# Fitting a nanobody to a helical face of a PaaK-like protein

A surface that mixes charged and greasy side chains poses a problem for a binder, which has to cover the hydrocarbon without stranding the polar groups. The site on this bacterial phenylacetate-coenzyme A ligase PaaK-like adenylate-forming protein was of that kind. One helix presented the charged R56, E60 and R68 around L63, T64 and L67, and nearby lay P79, a loop at A83 and P84, and a strand bearing R37.

Target sequence: MFYPENVSIGLEQPEISVFITGKFVLEVVEDSRRDRRLAVTVELAPGVTPSDKIARIAGESILTHLLRLNSEFAAYVPPHRQAPEIRLRETGDPDHFPPGAKHRYTRG

Starting nanobody: QVQLQESGGGLVQPGGSLRLSCAASGSISIYLLLGWYRQPPGKQREWVATITSLDYPRYADSVKGRFAISRDNAKNTVYLQMNDLKPEDTAVYYCNAVYFSETSWGQGTQVTVSS

Modelled complex:
Amino acid sequence: MFYPENVSIGLEQPEISVFITGKFVLEVVEDSRRDRRLAVTVELAPGVTPSDKIARIAGESILTHLLRLNSEFAAYVPPHRQAPEIRLRETGDPDHFPPGAKHRYTRG
Amino acid sequence: QVQLQESGGGLVQPGGSLRLSCAASGSISIYLLLGWYRQPPGKQREWVATITSLDYPRYADSVKGRFAISRDNAKNTVYLQMNDLKPEDTAVYYCNAVYFSETSWGQGTQVTVSS
């Protein structure tokens, strides 16, 4: 769709990668103001539970890398829609990361 | 939800400088994006500058090279240094903090650039 390489780079940072498997799903969602926003659902590593801290550091890194590395995102997404929604799921979440299922995401 | 209070606005002649401050009621380190917007007379609010929590700044084309956004996490304050001010910079300036989809706005501070 538009940003998987930039999201992947953001999630590969050492302070984040220790908490996650590296799998993610991208979607465009509407927020409460009916504005379209990037949502990133991230699979947590085994034994890691969702926390606001992990969501925040992931969101910080993804946003900064999108703005730094993707001039189209920076130019066309208004600043009030730039911060991604981060959704954390435990390892093997049945809705997004079922065991044995192949994930559909863009690979560079 | 953080409370934001701008200060530092005023009347200034063209070519002058002002520094706006935005004091937050709590830690600003958690906000993914901090920014400044402005509303010129009779116009809609427009983006001026943002800075990420990792200190990556961006600016609207109309202010690049003249304005500088910064943040001081220890003081929970965001700044906008405005140099070489022009009449078209006249506006109410608003501070903004973004935590994912949640947005907080300040009350605004008036900047007037006039001879």

All structures and binding effects described here were predicted by computer, and none was measured in a laboratory. Residues are numbered sequentially along each chain, without an antibody numbering scheme. Each mutant was built on the incumbent, the best design up to that point, and compared with it.

## The binding loops along the helix

The first mutant changed I to Y at position 30, in CDR1, and the modelled interaction got stronger. The isoleucine had rested against target R56, whereas the tyrosine hydrogen-bonded to it through its own backbone, as did neighbouring S29. Binder L33 also reached target P79, and binder F100 met target G59. Since the new bonds came from the main chain, the ring may have helped by settling the loop. Y30 was carried forward.

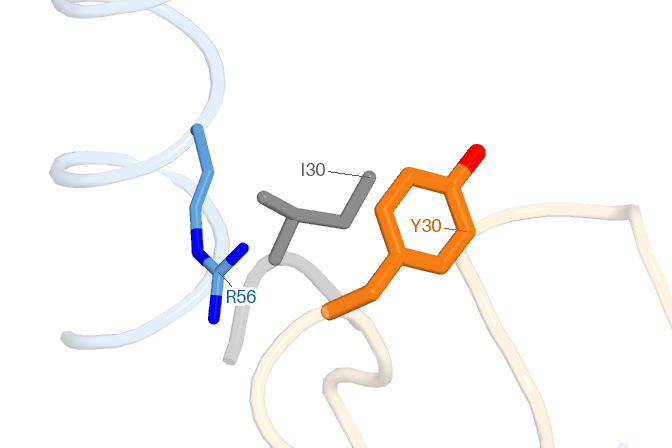
I to Y at position 30 beside target R56, with the old side chain gray, the new one orange and the target blue. In every panel, a dashed line is a polar contact in that particular model; some don't hold up in repeat predictions, and the text doesn't count them.

Next, L to A at position 54 in CDR2 was paired with F to I at position 100 in CDR3. This mutant ranked far lower. L54 had lain against target E60 and T64, and F100 against G59, P84 and I86, but the mutant could not be placed reliably. Both substitutions removed hydrophobic surface, and either could have been responsible.

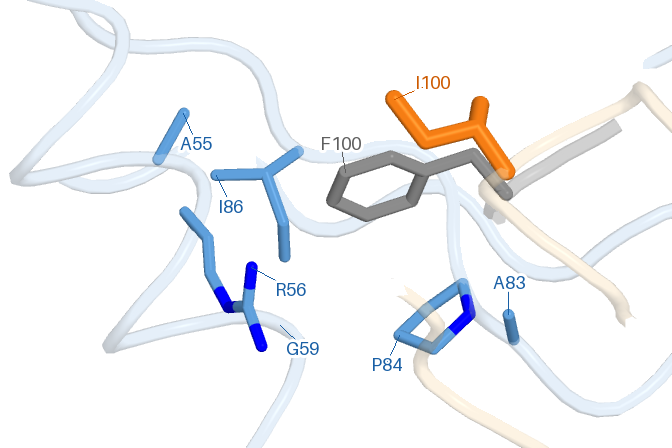
F to I at position 100, overlaid on the earlier pose near target R56, G59, P84 and I86.

With R to F at position 58, in CDR2, computed binding went up. The arginine had touched target L67 and A74, while the ring lay against L67 and R68. Binder L32 picked up target L63, L33 picked up Q82 and framework W47 picked up A74, although L33, W47 and T50 all left target P79. A ring plausibly suited the leucine and the hydrocarbon stem of target R68, but the wider rearrangement may have mattered too. This mutant became the incumbent.

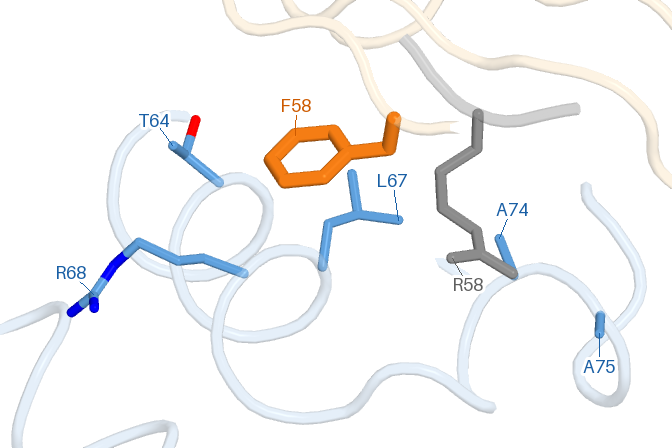
R to F at position 58, near target L67, R68 and A74.

## Around R56 and E60 and at the edges of the site

Two CDR1 substitutions followed, Y to I at position 30 and L to D at position 32, and together they came out far behind in the prediction. Y30 had supplied a backbone bond to target R56, and L32 had nestled among R56, E60 and L63. No dependable binding mode emerged, and the pair alone could not show which substitution was at fault.

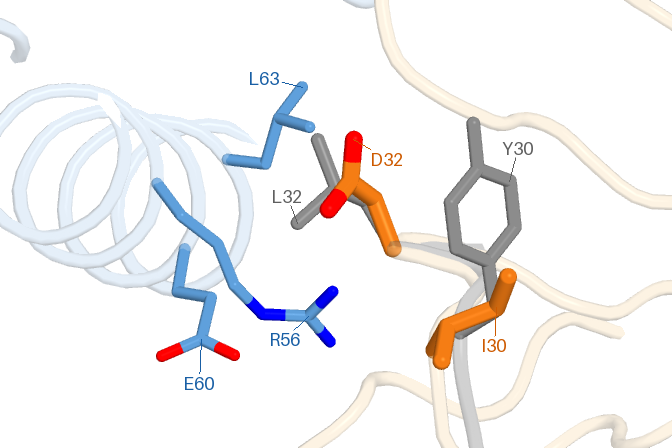
L to D at position 32 and Y to I at position 30, overlaid on the earlier pose with target R56, E60 and L63.

Combining S to N at position 29 in CDR1 with S to T at position 101 in CDR3 made the modelled interaction much weaker. S29 had bonded to target R56 through its backbone, and S101 had only grazed target R37. The mutant's placement was uncertain, and the old contacts did little to explain such a cost for modest additions of bulk.

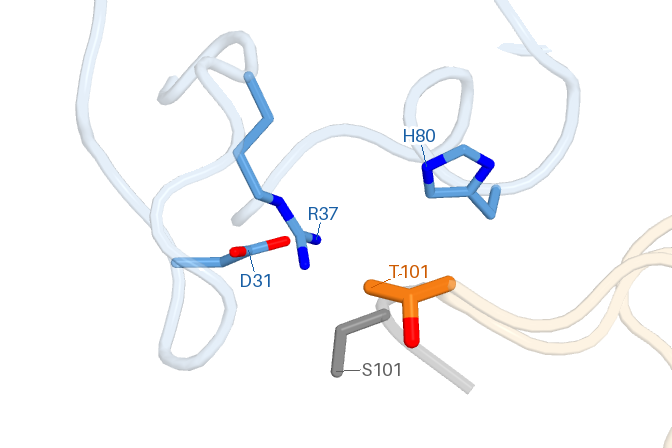
S to T at position 101, near target D31, R37 and H80.

On its own, L to D at position 32 underperformed badly in silico. The leucine had covered target L63 and parts of R56 and E60, and the model found no convincing pose with aspartate. A short carboxylate would cover L63 poorly and sit near the like charge of E60, which probably outweighed any attraction to R56. This substitution was enough to account for its earlier pairing's result.

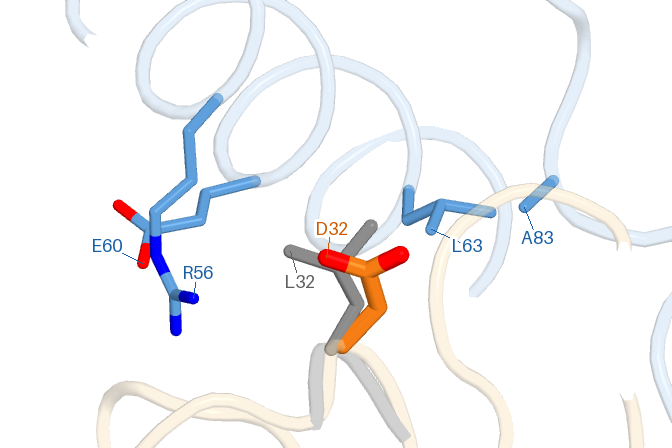
L to D at position 32, overlaid on the earlier pose among target R56, E60, L63 and A83.

The next mutant carried Y to F at position 31 in CDR1 and T to K at position 50 in CDR2. Computed binding fell sharply. Y31 had only brushed target R56, and T50 had just reached target L67, yet the complex became poorly defined. A long, charged lysine may have fitted badly beside that leucine, though the missing tyrosine hydroxyl could not be excluded.

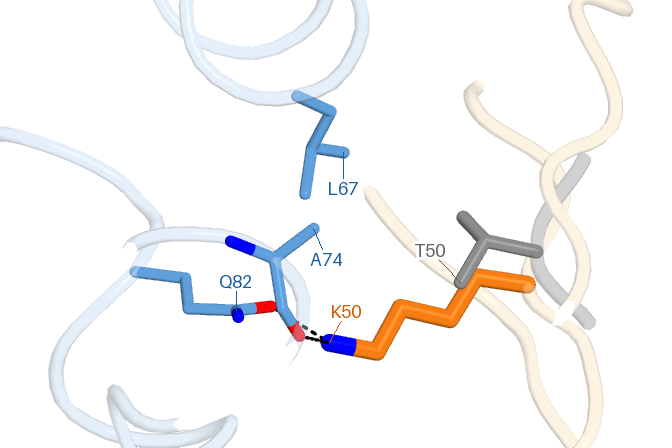
T to K at position 50, near target L67, A74 and Q82.

Changing Y to N at position 30 ranked far below the incumbent. Asparagine had the same backbone atoms to offer target R56, but it gave no trustworthy pose. The side chain therefore seemed to matter even though the bond came from the main chain.

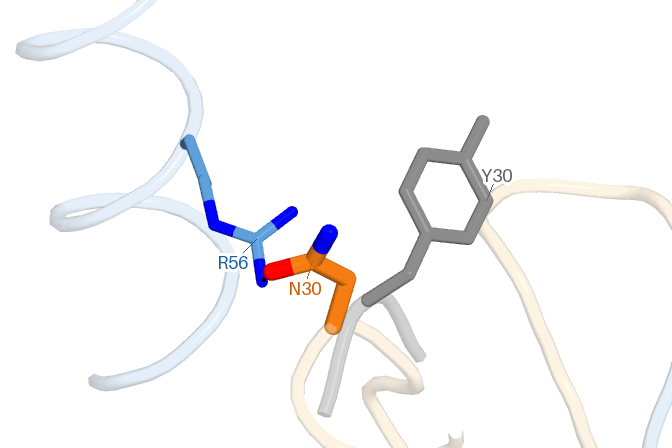
Y to N at position 30, beside target R56.

Returning Y to I at position 30, with nothing else altered, also came out far behind in the prediction. In place of the backbone bond to target R56 there was no well-defined complex. Isoleucine had been workable in the starting design, so the size of the loss may have depended on F58. Even so, tyrosine outranked it in both settings, suggesting that hydrophobicity alone was not enough.

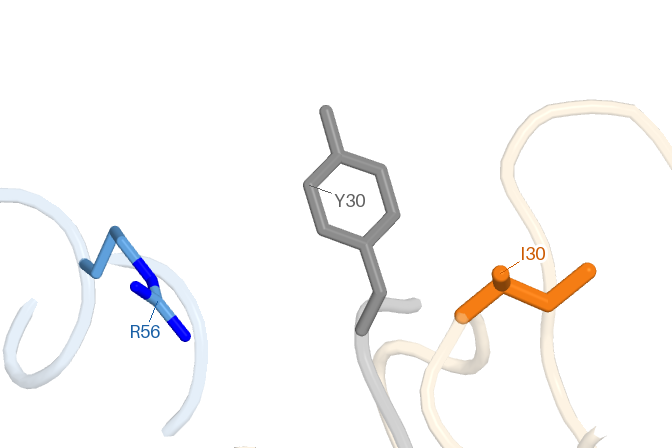
Y to I at position 30, beside target R56.

When L to Y at position 54 accompanied T to S at position 103 in CDR3, the modelled interaction weakened greatly. L54 had leaned on target E60 and T103 on target H80, and the mutant had no clear placement. The ring might have crowded the helix, or serine might have missed threonine's methyl group. Neither was tested alone.

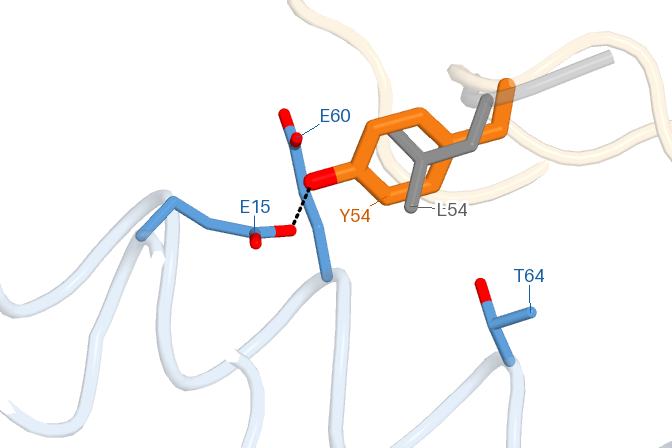
L to Y at position 54, near target E15, E60 and T64.

S to R at position 29 sent computed binding steeply down. The serine had bonded to target R56 through its backbone, and the arginine mutant could not be positioned with confidence. Like-charge repulsion was possible, but disturbance of the loop by a larger residue would also fit the earlier asparagine mutant.

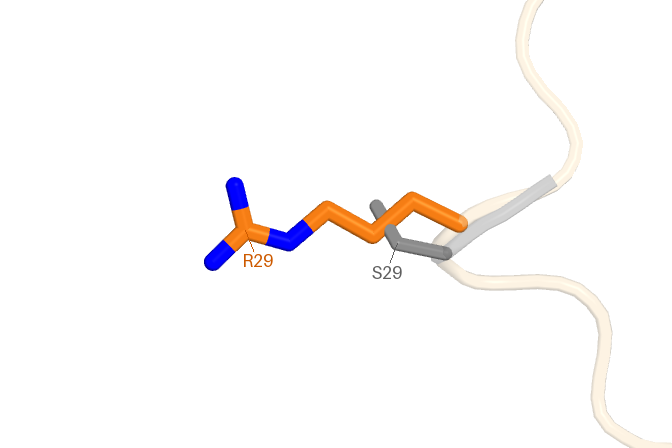
S to R at position 29, with no target residue close enough to be drawn.

## The patch around R37, P79 and P84

Another mutant combined F to R at position 58 with F to Y at position 100, and it outperformed the incumbent in silico. Binder R58 returned to target L67 and A74. F100 had lain against target R56, G59 and I86, whereas Y100 lay against R37, A83 and P84 and hydrogen-bonded to the P84 backbone. Binder S101 gained a hydrogen bond to target R37, L33 regained P79 and Y56 met R68. In exchange, binder L32 left target L63, Y37 left P79 and W47 left A74.

Both substitutions were kept. The new incumbent differed from the first mutant only by Y100 and outranked it, so tyrosine was preferred there, probably because its hydroxyl could anchor the ring to the target backbone. Whether restoring R58 helped remained unknown.

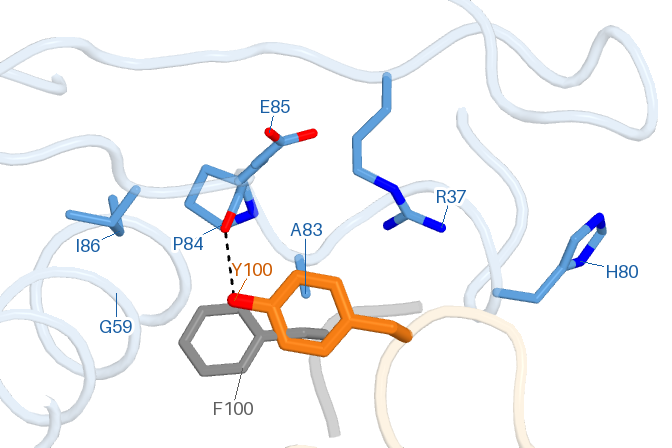
F to Y at position 100, near target R37, A83, P84 and I86.

Y to Q at position 30 together with L to N at position 33, both in CDR1, ranked much lower. Y30 had bonded to target R56, and L33 had bridged target L63, P79 and Q82. With two amides in their place, no reliable complex formed in the model. Asparagine seemed ill suited to that largely nonpolar patch, but other replacements of Y30 had been costly by themselves.

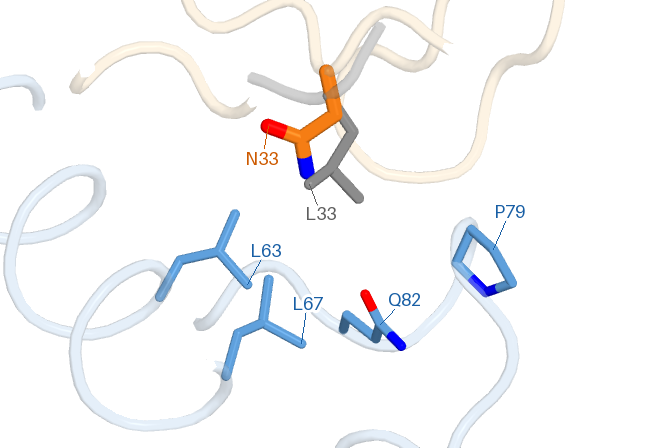
L to N at position 33, overlaid on the earlier pose among target L63, L67, P79 and Q82.

The CDR3 pair of Y to F at position 100 and S to T at position 101 fell far behind in the prediction. These residues had hydrogen-bonded to the target's P84 backbone and R37, respectively, and the mutant's pose was unresolved. Losing the tyrosine hydroxyl may have contributed. However, this sequence was simply the first mutant plus T101, which suggested that the branched threonine was itself poorly tolerated.

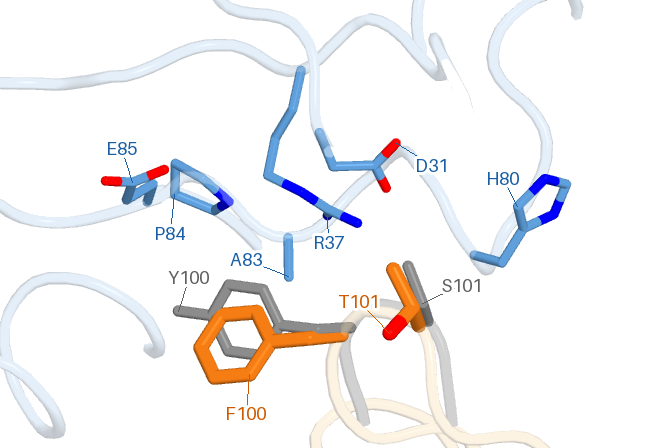
Y to F at position 100 and S to T at position 101, overlaid on the earlier pose near target R37, A83 and P84.

## The helix from E60 to R68

With L to K at position 32, the modelled interaction became far weaker. Leucine had sat against target R56 and E60, and although lysine could in principle pair with E60, no credible pose was found. Both charges had now fared badly here, implying that the position needed uncharged bulk.

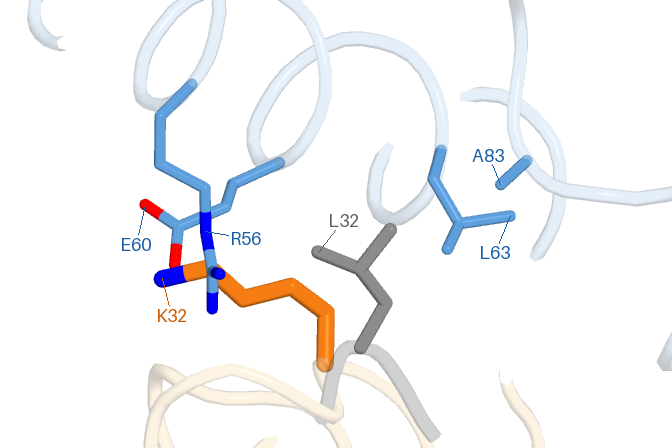
L to K at position 32, overlaid on the earlier pose among target R56, E60, L63 and A83.

Y to N at position 56, in CDR2, underperformed by a wide margin in silico. The ring had spanned target T64 and R68, and without it the binder's position was uncertain. Asparagine was probably too short and polar to cover that stretch.

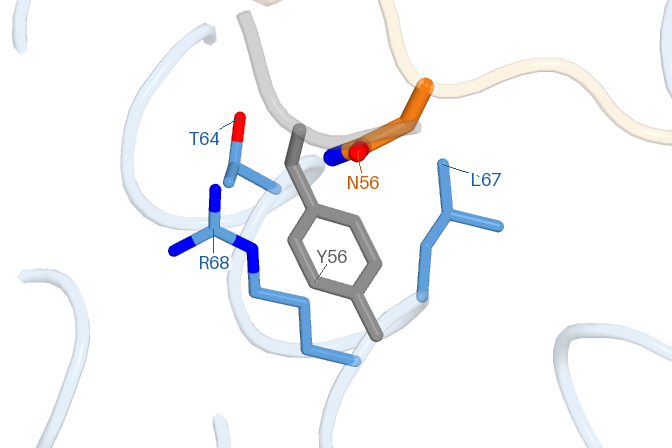
Y to N at position 56, near target T64, L67 and R68.

Computed binding dropped heavily for S to D at position 53 in CDR2 combined with Y to N at position 99 in CDR3. S53 had hydrogen-bonded to target E60, while Y99 had only skimmed target R56. The mutant lacked a convincing pose. Setting one carboxylate against another was the likelier cause, though the substitutions were never separated.

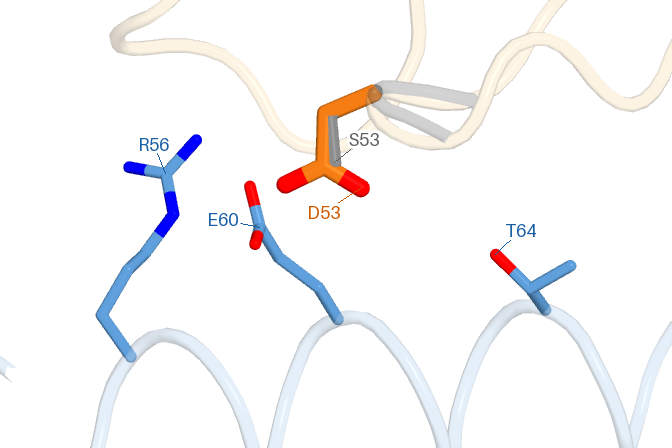
S to D at position 53, overlaid on the earlier pose near target R56, E60 and T64.

A mutant with L to Y at position 32 and Y to F at position 56 ranked about level with the incumbent. Y32 kept target R56 and E60 and extended to L63 and A83, while F56 kept target T64 and R68 and added L67. Both positions seemed to accept uncharged rings, although opposing effects could have cancelled. The broader contact brought no clear predicted gain, and the incumbent stayed.

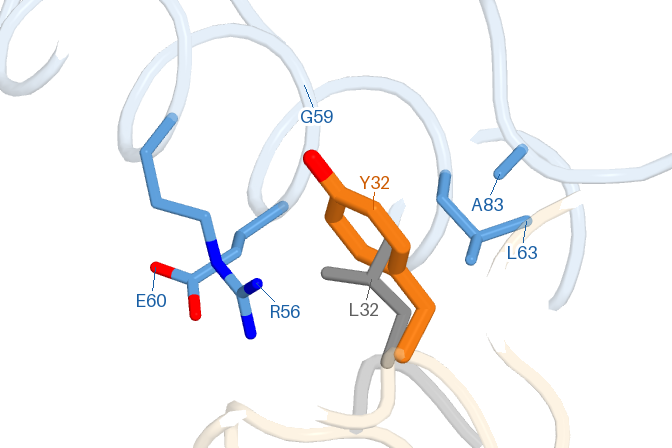
L to Y at position 32, among target R56, E60, L63 and A83.

## The whole interface

The best design differed from the start by I to Y at position 30 and F to Y at position 100. It ranked far higher than the starting nanobody, and its interface was predicted with confidence.

Final nanobody: QVQLQESGGGLVQPGGSLRLSCAASGSISYYLLLGWYRQPPGKQREWVATITSLDYPRYADSVKGRFAISRDNAKNTVYLQMNDLKPEDTAVYYCNAVYYSETSWGQGTQVTVSS

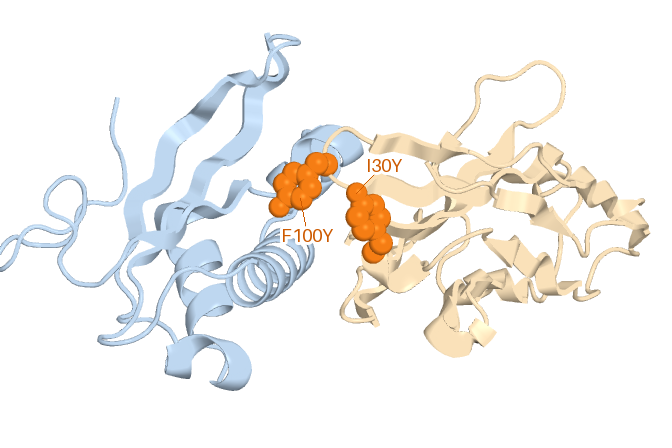
The final complex, with the target pale blue, the binder pale orange and the side chains that differ from the start as orange spheres.

The predictions favored tyrosine at binder position 30 and serine at 29, with both backbones bonding to target R56. On the other side they favored tyrosine at 100, reaching the target's P84 backbone, and serine at 101, bonding to R37. Between these anchors, they favored uncharged bulk at 32 and an aromatic ring at 56. Position 58 accepted arginine or phenylalanine beside target L67.

The preferred design also kept leucines at 33 and 54 against the target's helical face, with T52 and S53 bonding to target T64 and E60. Those positions were changed only in pairs or not at all, so their needs were less certain. The clearest things to avoid, according to the predictions, were charge at 32, arginine at 29, and loss of the rings at 30 and 56. Threonine at 101 and an acid facing target E60 from position 53 also looked unfavorable, on less direct evidence.